# Reading a nanobody interface on methylmalonyl-CoA epimerase

The target was a protein from Mycobacteriaceae listed as methylmalonyl-CoA epimerase, possibly a single domain of it. The site combined an acid-rich helical face with a neighbouring loop.

Target sequence: MTMLTVTAPATVDLEDLEQQTVSALADRLRDDHGCELTDSQPRPSEWGNEYQLAPTGRIIVDSHQNTLTVRLRDLAVDAHDLFVAVSSELEQQYDELSTEIG

Starting nanobody: QVQLQESGGGLVQAGGSLRLSCTVSGRIYSASALGWFRQAAGKGREFVAAMSGDGDRTYHTDSVKGRFTISKDSAKNTMYLQMNSLKPEDTAVYYCAHRFLNFGMPEESKYKNWGQGTQVTVSS

Predicted complex (target, then binder):
Amino acid sequence: MTMLTVTAPATVDLEDLEQQTVSALADRLRDDHGCELTDSQPRPSEWGNEYQLAPTGRIIVDSHQNTLTVRLRDLAVDAHDLFVAVSSELEQQYDELSTEIG
Amino acid sequence: QVQLQESGGGLVQAGGSLRLSCTVSGRIYSASALGWFRQAAGKGREFVAAMSGDGDRTYHTDSVKGRFTISKDSAKNTMYLQMNSLKPEDTAVYYCAHRFLNFGMPEESKYKNWGQGTQVTVSS
């Protein structure tokens, strides 16, 4: 399963970065794939913060120290292309932020 | 980072009107929110109005409903607060603010990006 890993400097508010990342994904999912966030408040689980999409799917964000990991579940989309676009956007906005897609 | 700059504050007589502007630098996502808050001298900052990043959802606090209207011009990346029928109790420093994700739009602690504020003074 494809995962986006975002590593940020300690000066970056990680909650804000999570919300920015989810917002960027949500726009692209809506525009390109017809999927929308049903609630911008996440539901915590053993896998992290889960953001529900309609008609199906979830964005799952887990965080530890200065790193976020992002996964998509229950979606028939190529997560790699979405993560490339979002990672490019984030790297443009932050000088010392790094991303990895794996 | 999202940066915000307010303008349009000033002195106005009670019953008058004023339009505040908030110019936003950076991308505004549809799932985000832009808000107006105000702080009167000696008081805490309070929520006034907010809109989703796409402009489809708006919310106004009860004390300003029917008098204040939040709007945006997407071409200019600018949010407005049209304030009509102004009262002396509307006197405050007005701030625009941005948050990612728009659940609970009145919740001040979720807004991480703030302008410097603009003074609105309503004289009797």

On the target, the helical face ran from Glu15 to Arg30 and the loop from Leu37 to Pro42, with Tyr51 and Glu89 nearby. Numbering is sequential along each chain, not an antibody scheme. Nothing was measured in a laboratory: all structures and outcomes were computed. Each variant carried mutations in the nanobody and was compared with the best design so far, called the working design.

## CDR1 and the helical face

The first variant combined Tyr29Phe and Ala31Ile in CDR1 with Asn102His in CDR3, and was predicted to be strongly detrimental to binding. Tyr29 had rested against the target's Ser23, Ala24, Asp27 and Glu89, hydrogen bonding to Glu89. Ala31 had only grazed the target, while Asn102 made a backbone hydrogen bond to target Ser40. Phenylalanine lacks tyrosine's hydroxyl, but no reliable complex emerged, and the blame could not be divided.

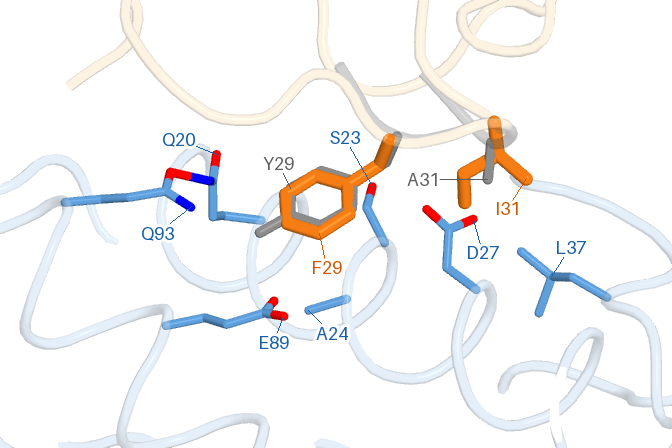
Tyr29Phe and Ala31Ile near target Ser23, Asp27, Leu37 and Glu89, with old side chains in gray, new ones in orange and target residues in blue. Each close-up shows one of several predicted models, with close polar atoms joined by dashes; the discussion ignores those that don't recur across predictions.

Per the model, Tyr29Gln alone probably impaired recognition severely. Glutamine can hydrogen bond, but it has neither the reach nor the flat face of tyrosine. The model could no longer place the nanobody with confidence, suggesting that polarity could not replace a ring lying on the target helix.

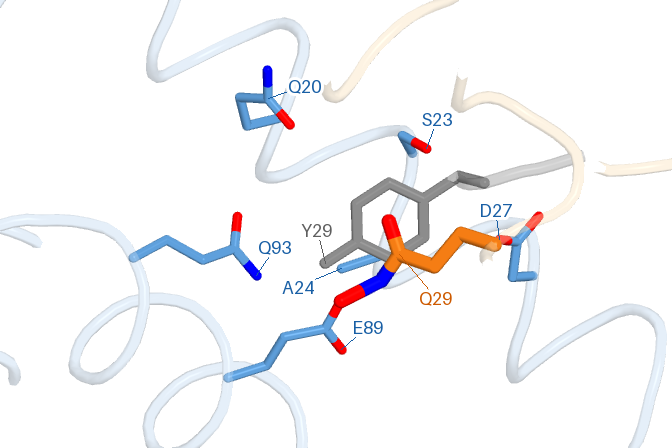
Tyr29Gln beside target Ser23, Ala24, Asp27 and Glu89.

## CDR3 between helix and loop

Against the working design, Asp54Glu in CDR2 with Leu101Phe and Phe103Gln in CDR3 lost heavily on predicted binding. Leu101 had nestled among the target's Gln19, Val22, Ser23, Ser40 and Tyr51, and Phe103 had covered Ser40 and Gln41. Asp54 only brushed target Arg30. No dependable arrangement was found; crowding at 101 or loss of the ring at 103 could have been responsible.

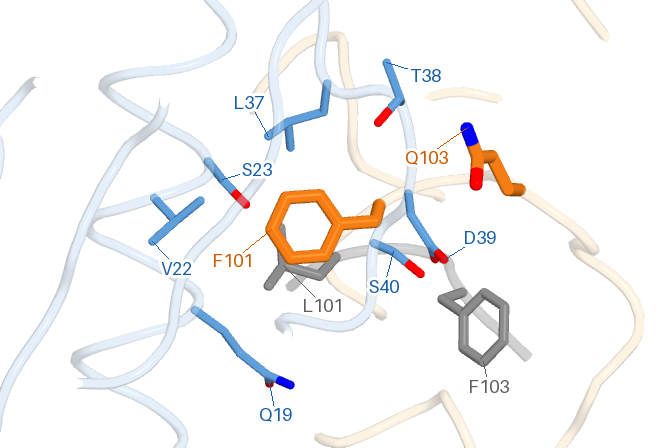
Leu101Phe and Phe103Gln with target Gln19, Val22, Ser23 and Leu37 to Ser40.

Asp54Tyr, Phe100Trp and Leu101Arg together were predicted to be very harmful to binding. In CDR3, Phe100 had lain along the target's Asp16, Gln19 and Gln20. All three replacements added bulk, and arginine brought a charge into leucine's partly nonpolar niche. These were plausible liabilities, but the complex was too uncertain to distinguish them.

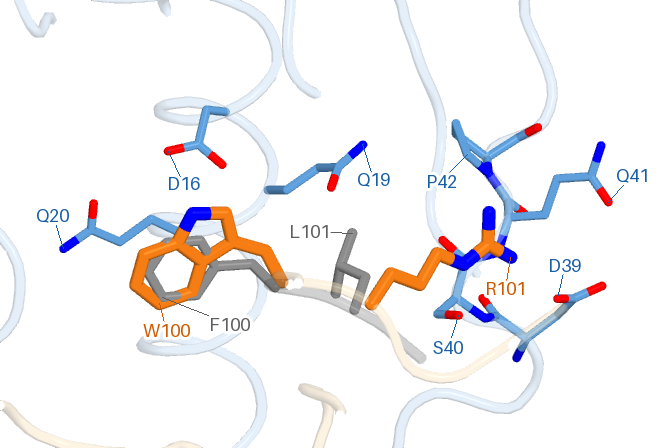
Leu101Arg and Phe100Trp, overlaid on the earlier pose, near target Asp16, Gln19, Gln20 and Ser40.

In the model, Tyr29Leu, Phe100His and Asn102Arg probably weakened recognition drastically. Leucine could not reproduce the hydrogen bond to target Glu89, histidine offered the helix a smaller, more polar ring, and arginine put a long charged side chain beside target Ser40. The position of the nanobody was again unresolved.

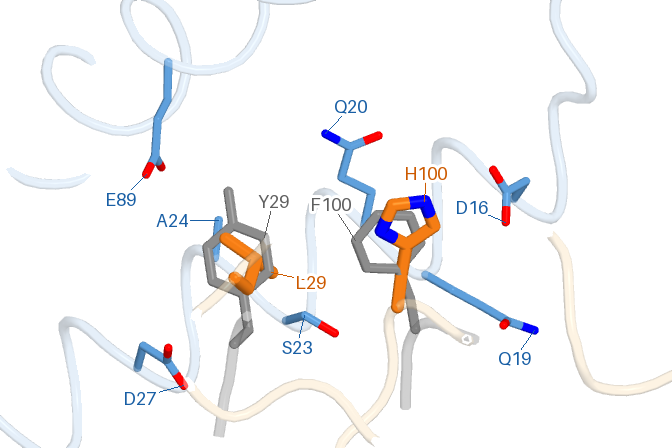
Tyr29Leu and Phe100His, superimposed on the earlier pose, along target Asp16, Gln20, Asp27 and Glu89.

Asp54Ser, Phe100Tyr and the CDR3 mutation Pro106Gly came out ahead on predicted binding, and this variant became the working design. Tyr100 kept the packing on target Asp16, Gln19 and Gln20 and added a hydrogen bond to Gln20. Neither Ser54 nor Gly106 touched the target consistently. The new bond was one possible explanation, but a change in charge or loop flexibility could also have contributed.

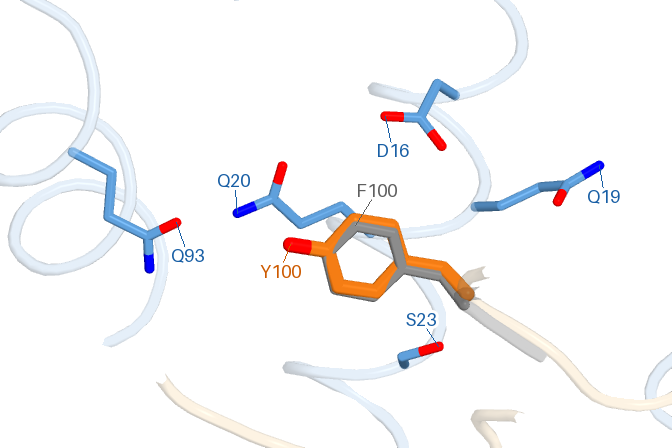
Phe100Tyr against target Asp16, Gln19 and Gln20.

## The aromatic contacts

Tyr29Ser, with Phe103Met and Lys110Phe in CDR3, was predicted to be highly unfavorable for binding. Serine kept a hydroxyl at 29 but was far shorter than tyrosine, and methionine replaced a ring that now covered target Ser40, Gln41 and Pro42. Lys110 had only skimmed target Glu15. With no trustworthy complex, the individual effects remained unknown.

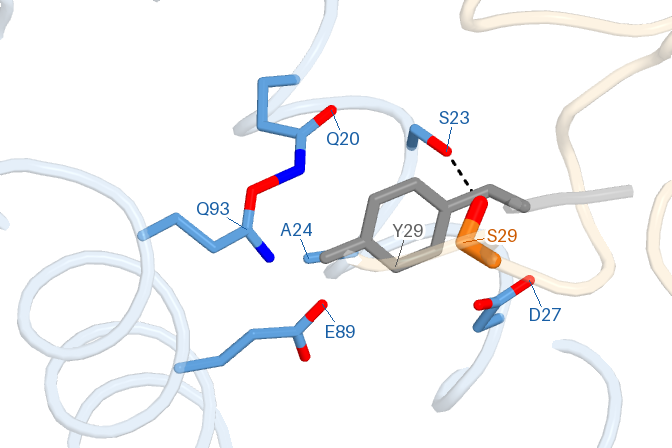
Tyr29Ser facing target Ser23, Ala24, Asp27 and Glu89.

According to the model, Phe103Ile probably impaired recognition. Isoleucine kept the backbone hydrogen bond to target Ser40, but it packed on Asp39 and Ser40 and gave up Gln41 and Pro42. A new contact between nanobody Ala31 and target Ser23 did not compensate. The loop seemed to favor a broad ring, since hydrophobicity alone fell short.

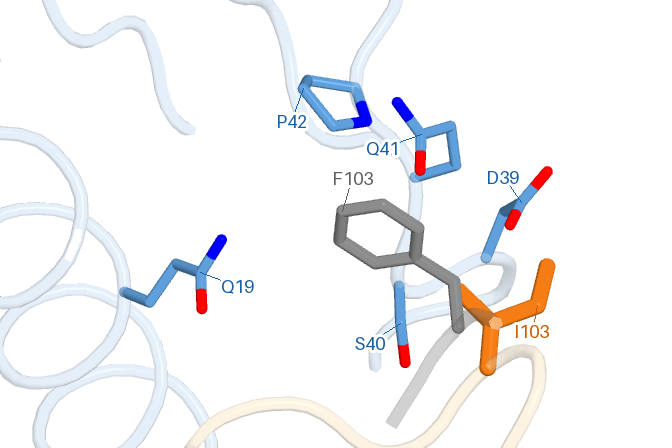
Phe103Ile at the target loop from Asp39 to Pro42.

Tyr29His, Leu101Met and Phe103Leu fell far behind the working design on predicted binding. Each substitution looked conservative, yet together they reshaped the contacts with the target's Asp27 and Glu89, its niche at Val22 and Tyr51, and its Ser40 loop. No convincing pose remained to show which mattered most.

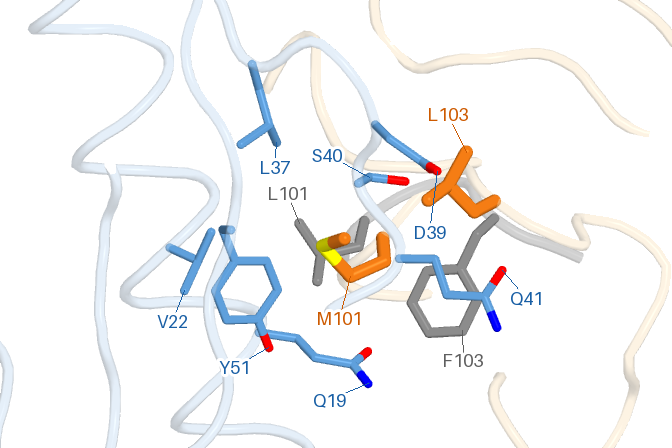
Leu101Met and Phe103Leu, laid over the earlier pose, among target Gln19, Val22, Ser40 and Tyr51.

Tyr100His by itself was predicted to be sharply detrimental to binding. Tyrosine had spanned target Asp16, Gln19 and Gln20, whereas histidine yielded no well-defined complex. Histidine is also aromatic and can hydrogen bond, so the loss pointed to a need for a larger, less polar ring.

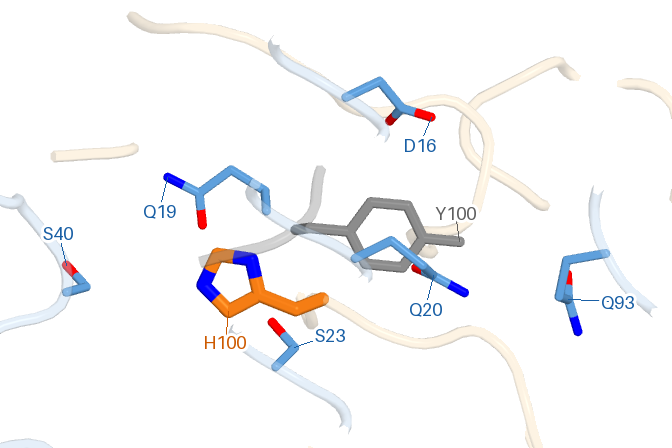
Tyr100His near target Asp16, Gln19 and Gln20.

## CDR2 and the helix contacts

Per the model, Arg57Ser in CDR2 probably enhanced recognition greatly, and it was carried into the working design. Neither arginine nor serine made a lasting contact with the target. Elsewhere, a backbone hydrogen bond to target Ser23 passed from nanobody Leu101 to Tyr100. The contacts did not explain so large a gain; an indirect effect on loop conformation was possible.

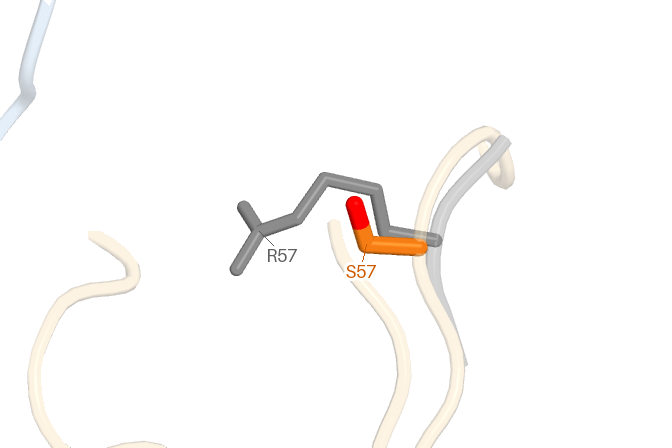
Arg57Ser, with no target residue close enough to be drawn.

Tyr29Arg and Ser30Gly in CDR1, with Arg99Glu in CDR3, lost by a wide margin on predicted binding. Arg29 still lay on the helix and formed salt bridges with target Asp27 and Glu89, but nanobody Arg27 lost its own bridge to Glu89. Gly30 kept only the backbone hydrogen bond to target Asp27. Glu99 gave up arginine's hydrogen bond to target Gln19 and put negative charge near an acidic surface. The neighbouring CDR3 contacts also shifted, and the new salt bridges evidently did not offset these changes.

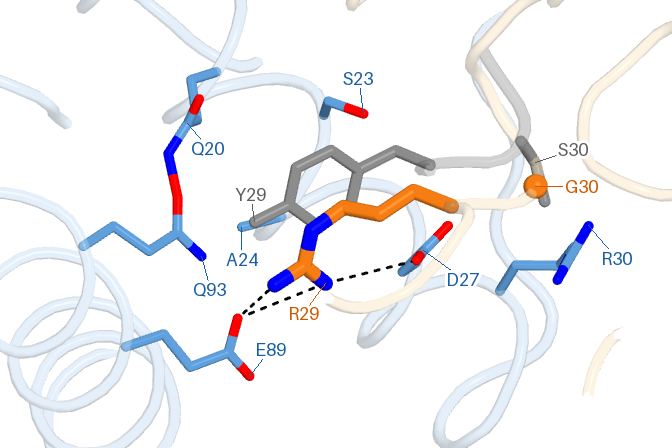
Tyr29Arg and Ser30Gly with target Ser23, Asp27, Arg30 and Glu89.

Ser30Tyr, Ala31Arg and Tyr100Leu were predicted to damage binding badly. Ser30 had hydrogen bonded to target Asp27, and Ala31 had just reached Ser23 and Leu37. Large residues there may have crowded the helix, while leucine removed the ring lying along target Asp16 to Gln20. The model gave no firm pose with which to check either idea.

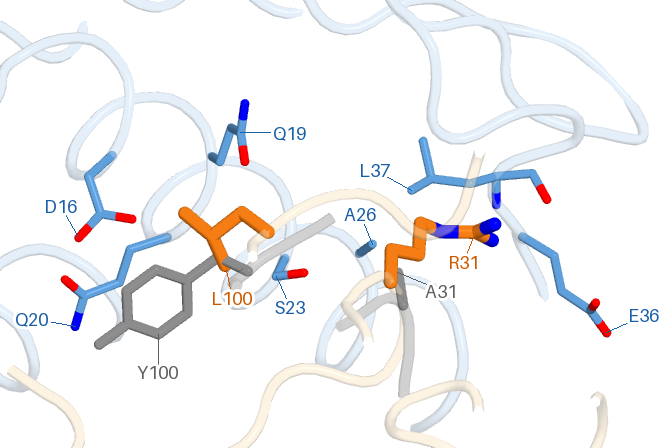
Ala31Arg and Tyr100Leu, overlaid on the earlier pose, near target Asp16, Gln20, Ser23 and Leu37.

## The flanks of CDR3

In the model, Gly104Asp, Gly106Pro and Lys112Phe probably improved recognition, and all three entered the working design. Lys112 had formed salt bridges with target Asp13 and Glu15 and leaned on Asp16; Phe112 packed against all three. Nanobody Tyr100 and Leu101 gained backbone hydrogen bonds to target Gln19, while Arg99 lost its bond to that residue. Asp104 and Pro106 made no steady contact, though replacing glycines may have stiffened the loop. No one mutation could be credited.

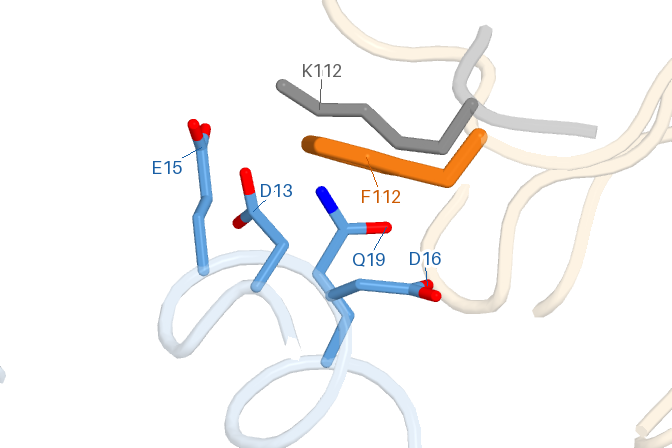
Lys112Phe beside target Asp13, Glu15 and Asp16.

Against the working design, Arg99Ser, Pro106Gly and Phe112Lys suffered a large loss in predicted binding. Lys112 formed salt bridges with target Glu15 and Asp16, and Ser99 lost arginine's marginal touch on Gln19. The backbone bonds from nanobody Tyr100 and Leu101 to target Gln19 disappeared, although CDR1 gained contacts with target Gln20 and Gln93. This suggested that the seating of CDR3 mattered more than charge pairing at its edge.

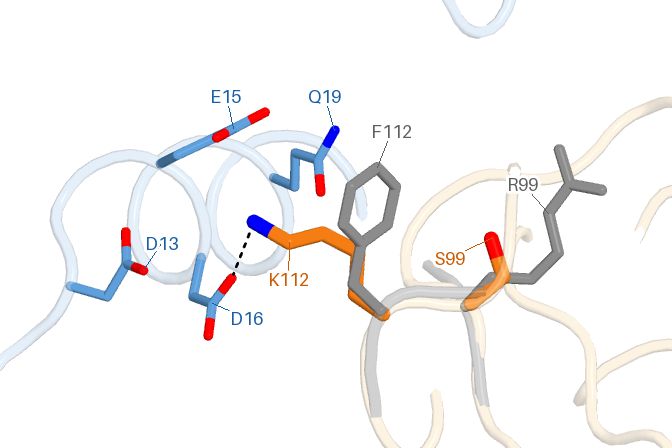
Phe112Lys and Arg99Ser near target Asp13, Glu15, Asp16 and Gln19, with the old nanobody laid onto the new pose.

## The centre of CDR3

Phe103Val was predicted to be strongly detrimental to binding. Valine packed on target Thr38, Asp39 and Ser40, leaving Gln41 and Pro42 and losing the backbone hydrogen bond to Ser40. Nanobody Tyr100 also lost its backbone bond to target Gln19, and Leu101 its packing on Ser23. As with isoleucine, a shorter branched side chain apparently could not cover the loop as the ring had.

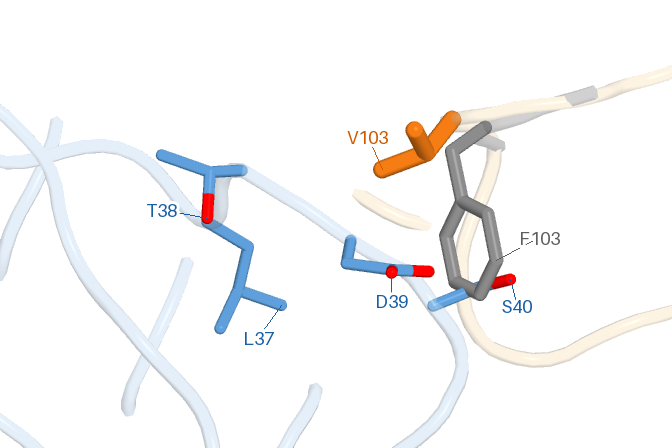
Phe103Val beside target Leu37 to Ser40, with the old nanobody superimposed on the new pose.

Per the model, Tyr100Phe probably left recognition intact, and the working design kept its tyrosine. Phenylalanine preserved the packing on target Asp16, Gln19 and Gln20 and the backbone bonds to Gln19 and Ser23, while nanobody Lys110 gained packing on target Glu15. In this background the hydroxyl appeared dispensable, which cautioned against crediting it with the earlier gain.

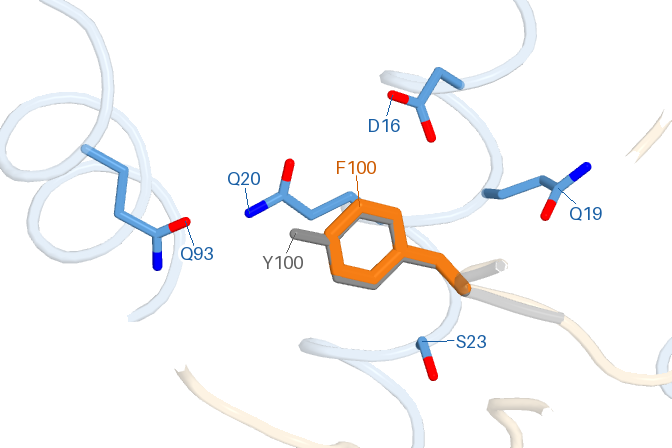
Tyr100Phe along target Asp16, Gln19, Gln20 and Ser23.

Tyr100Thr, Leu101Ser and Phe103Ser trailed the working design by a long way on predicted binding. Small polar residues replaced the side chains that had covered the target's helix, Tyr51 niche and Ser40 loop. No credible complex formed in the model, presumably because too much packing surface had gone.

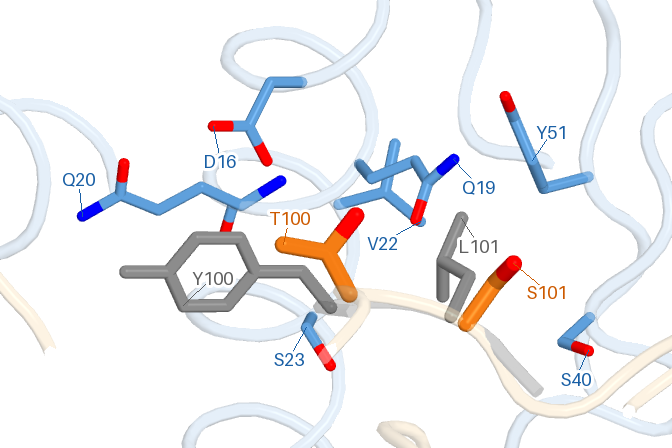
Leu101Ser and Tyr100Thr, laid over the earlier pose, near target Gln19, Val22, Ser40 and Tyr51.

## The interface as a whole

The best design carried Asp54Ser, Arg57Ser, Phe100Tyr, Gly104Asp and Lys112Phe, with Pro106 restored. Its interface was modelled confidently, and its predicted binding was far better than that of the start.

Final nanobody: QVQLQESGGGLVQAGGSLRLSCTVSGRIYSASALGWFRQAAGKGREFVAAMSGSGDSTYHTDSVKGRFTISKDSAKNTMYLQMNSLKPEDTAVYYCAHRYLNFDMPEESKYFNWGQGTQVTVSS

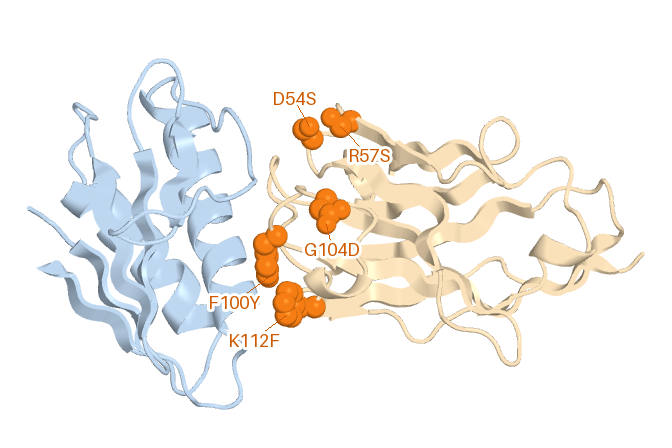
The final complex, with the target in pale blue, the nanobody in pale orange and side chains that differ from the start as orange spheres.

The predictions favored three aromatic anchors on the nanobody: tyrosine at 29 against target Ser23, Ala24, Asp27 and Glu89; tyrosine or phenylalanine at 100 along target Asp16, Gln19 and Gln20; and phenylalanine at 103 over target Ser40 to Pro42. Leucine at 101 filled the niche by target Val22 and Tyr51, and small residues at 30 and 31 sat beside the helix, although these positions were only ever changed alongside others. Backbone hydrogen bonds from CDR3 to target Gln19, Ser23 and Ser40 accompanied this packing.

Away from the centre, the predictions favored serine over arginine at nanobody position 57 and, less certainly, the combination of Asp104, Pro106 and Phe112. They argued against glutamine at 29, histidine at 100 and branched aliphatic residues at 103. They also gave no support to trading rings for positive charges merely because the target was acidic: the variants that did so gained salt bridges but lost predicted binding.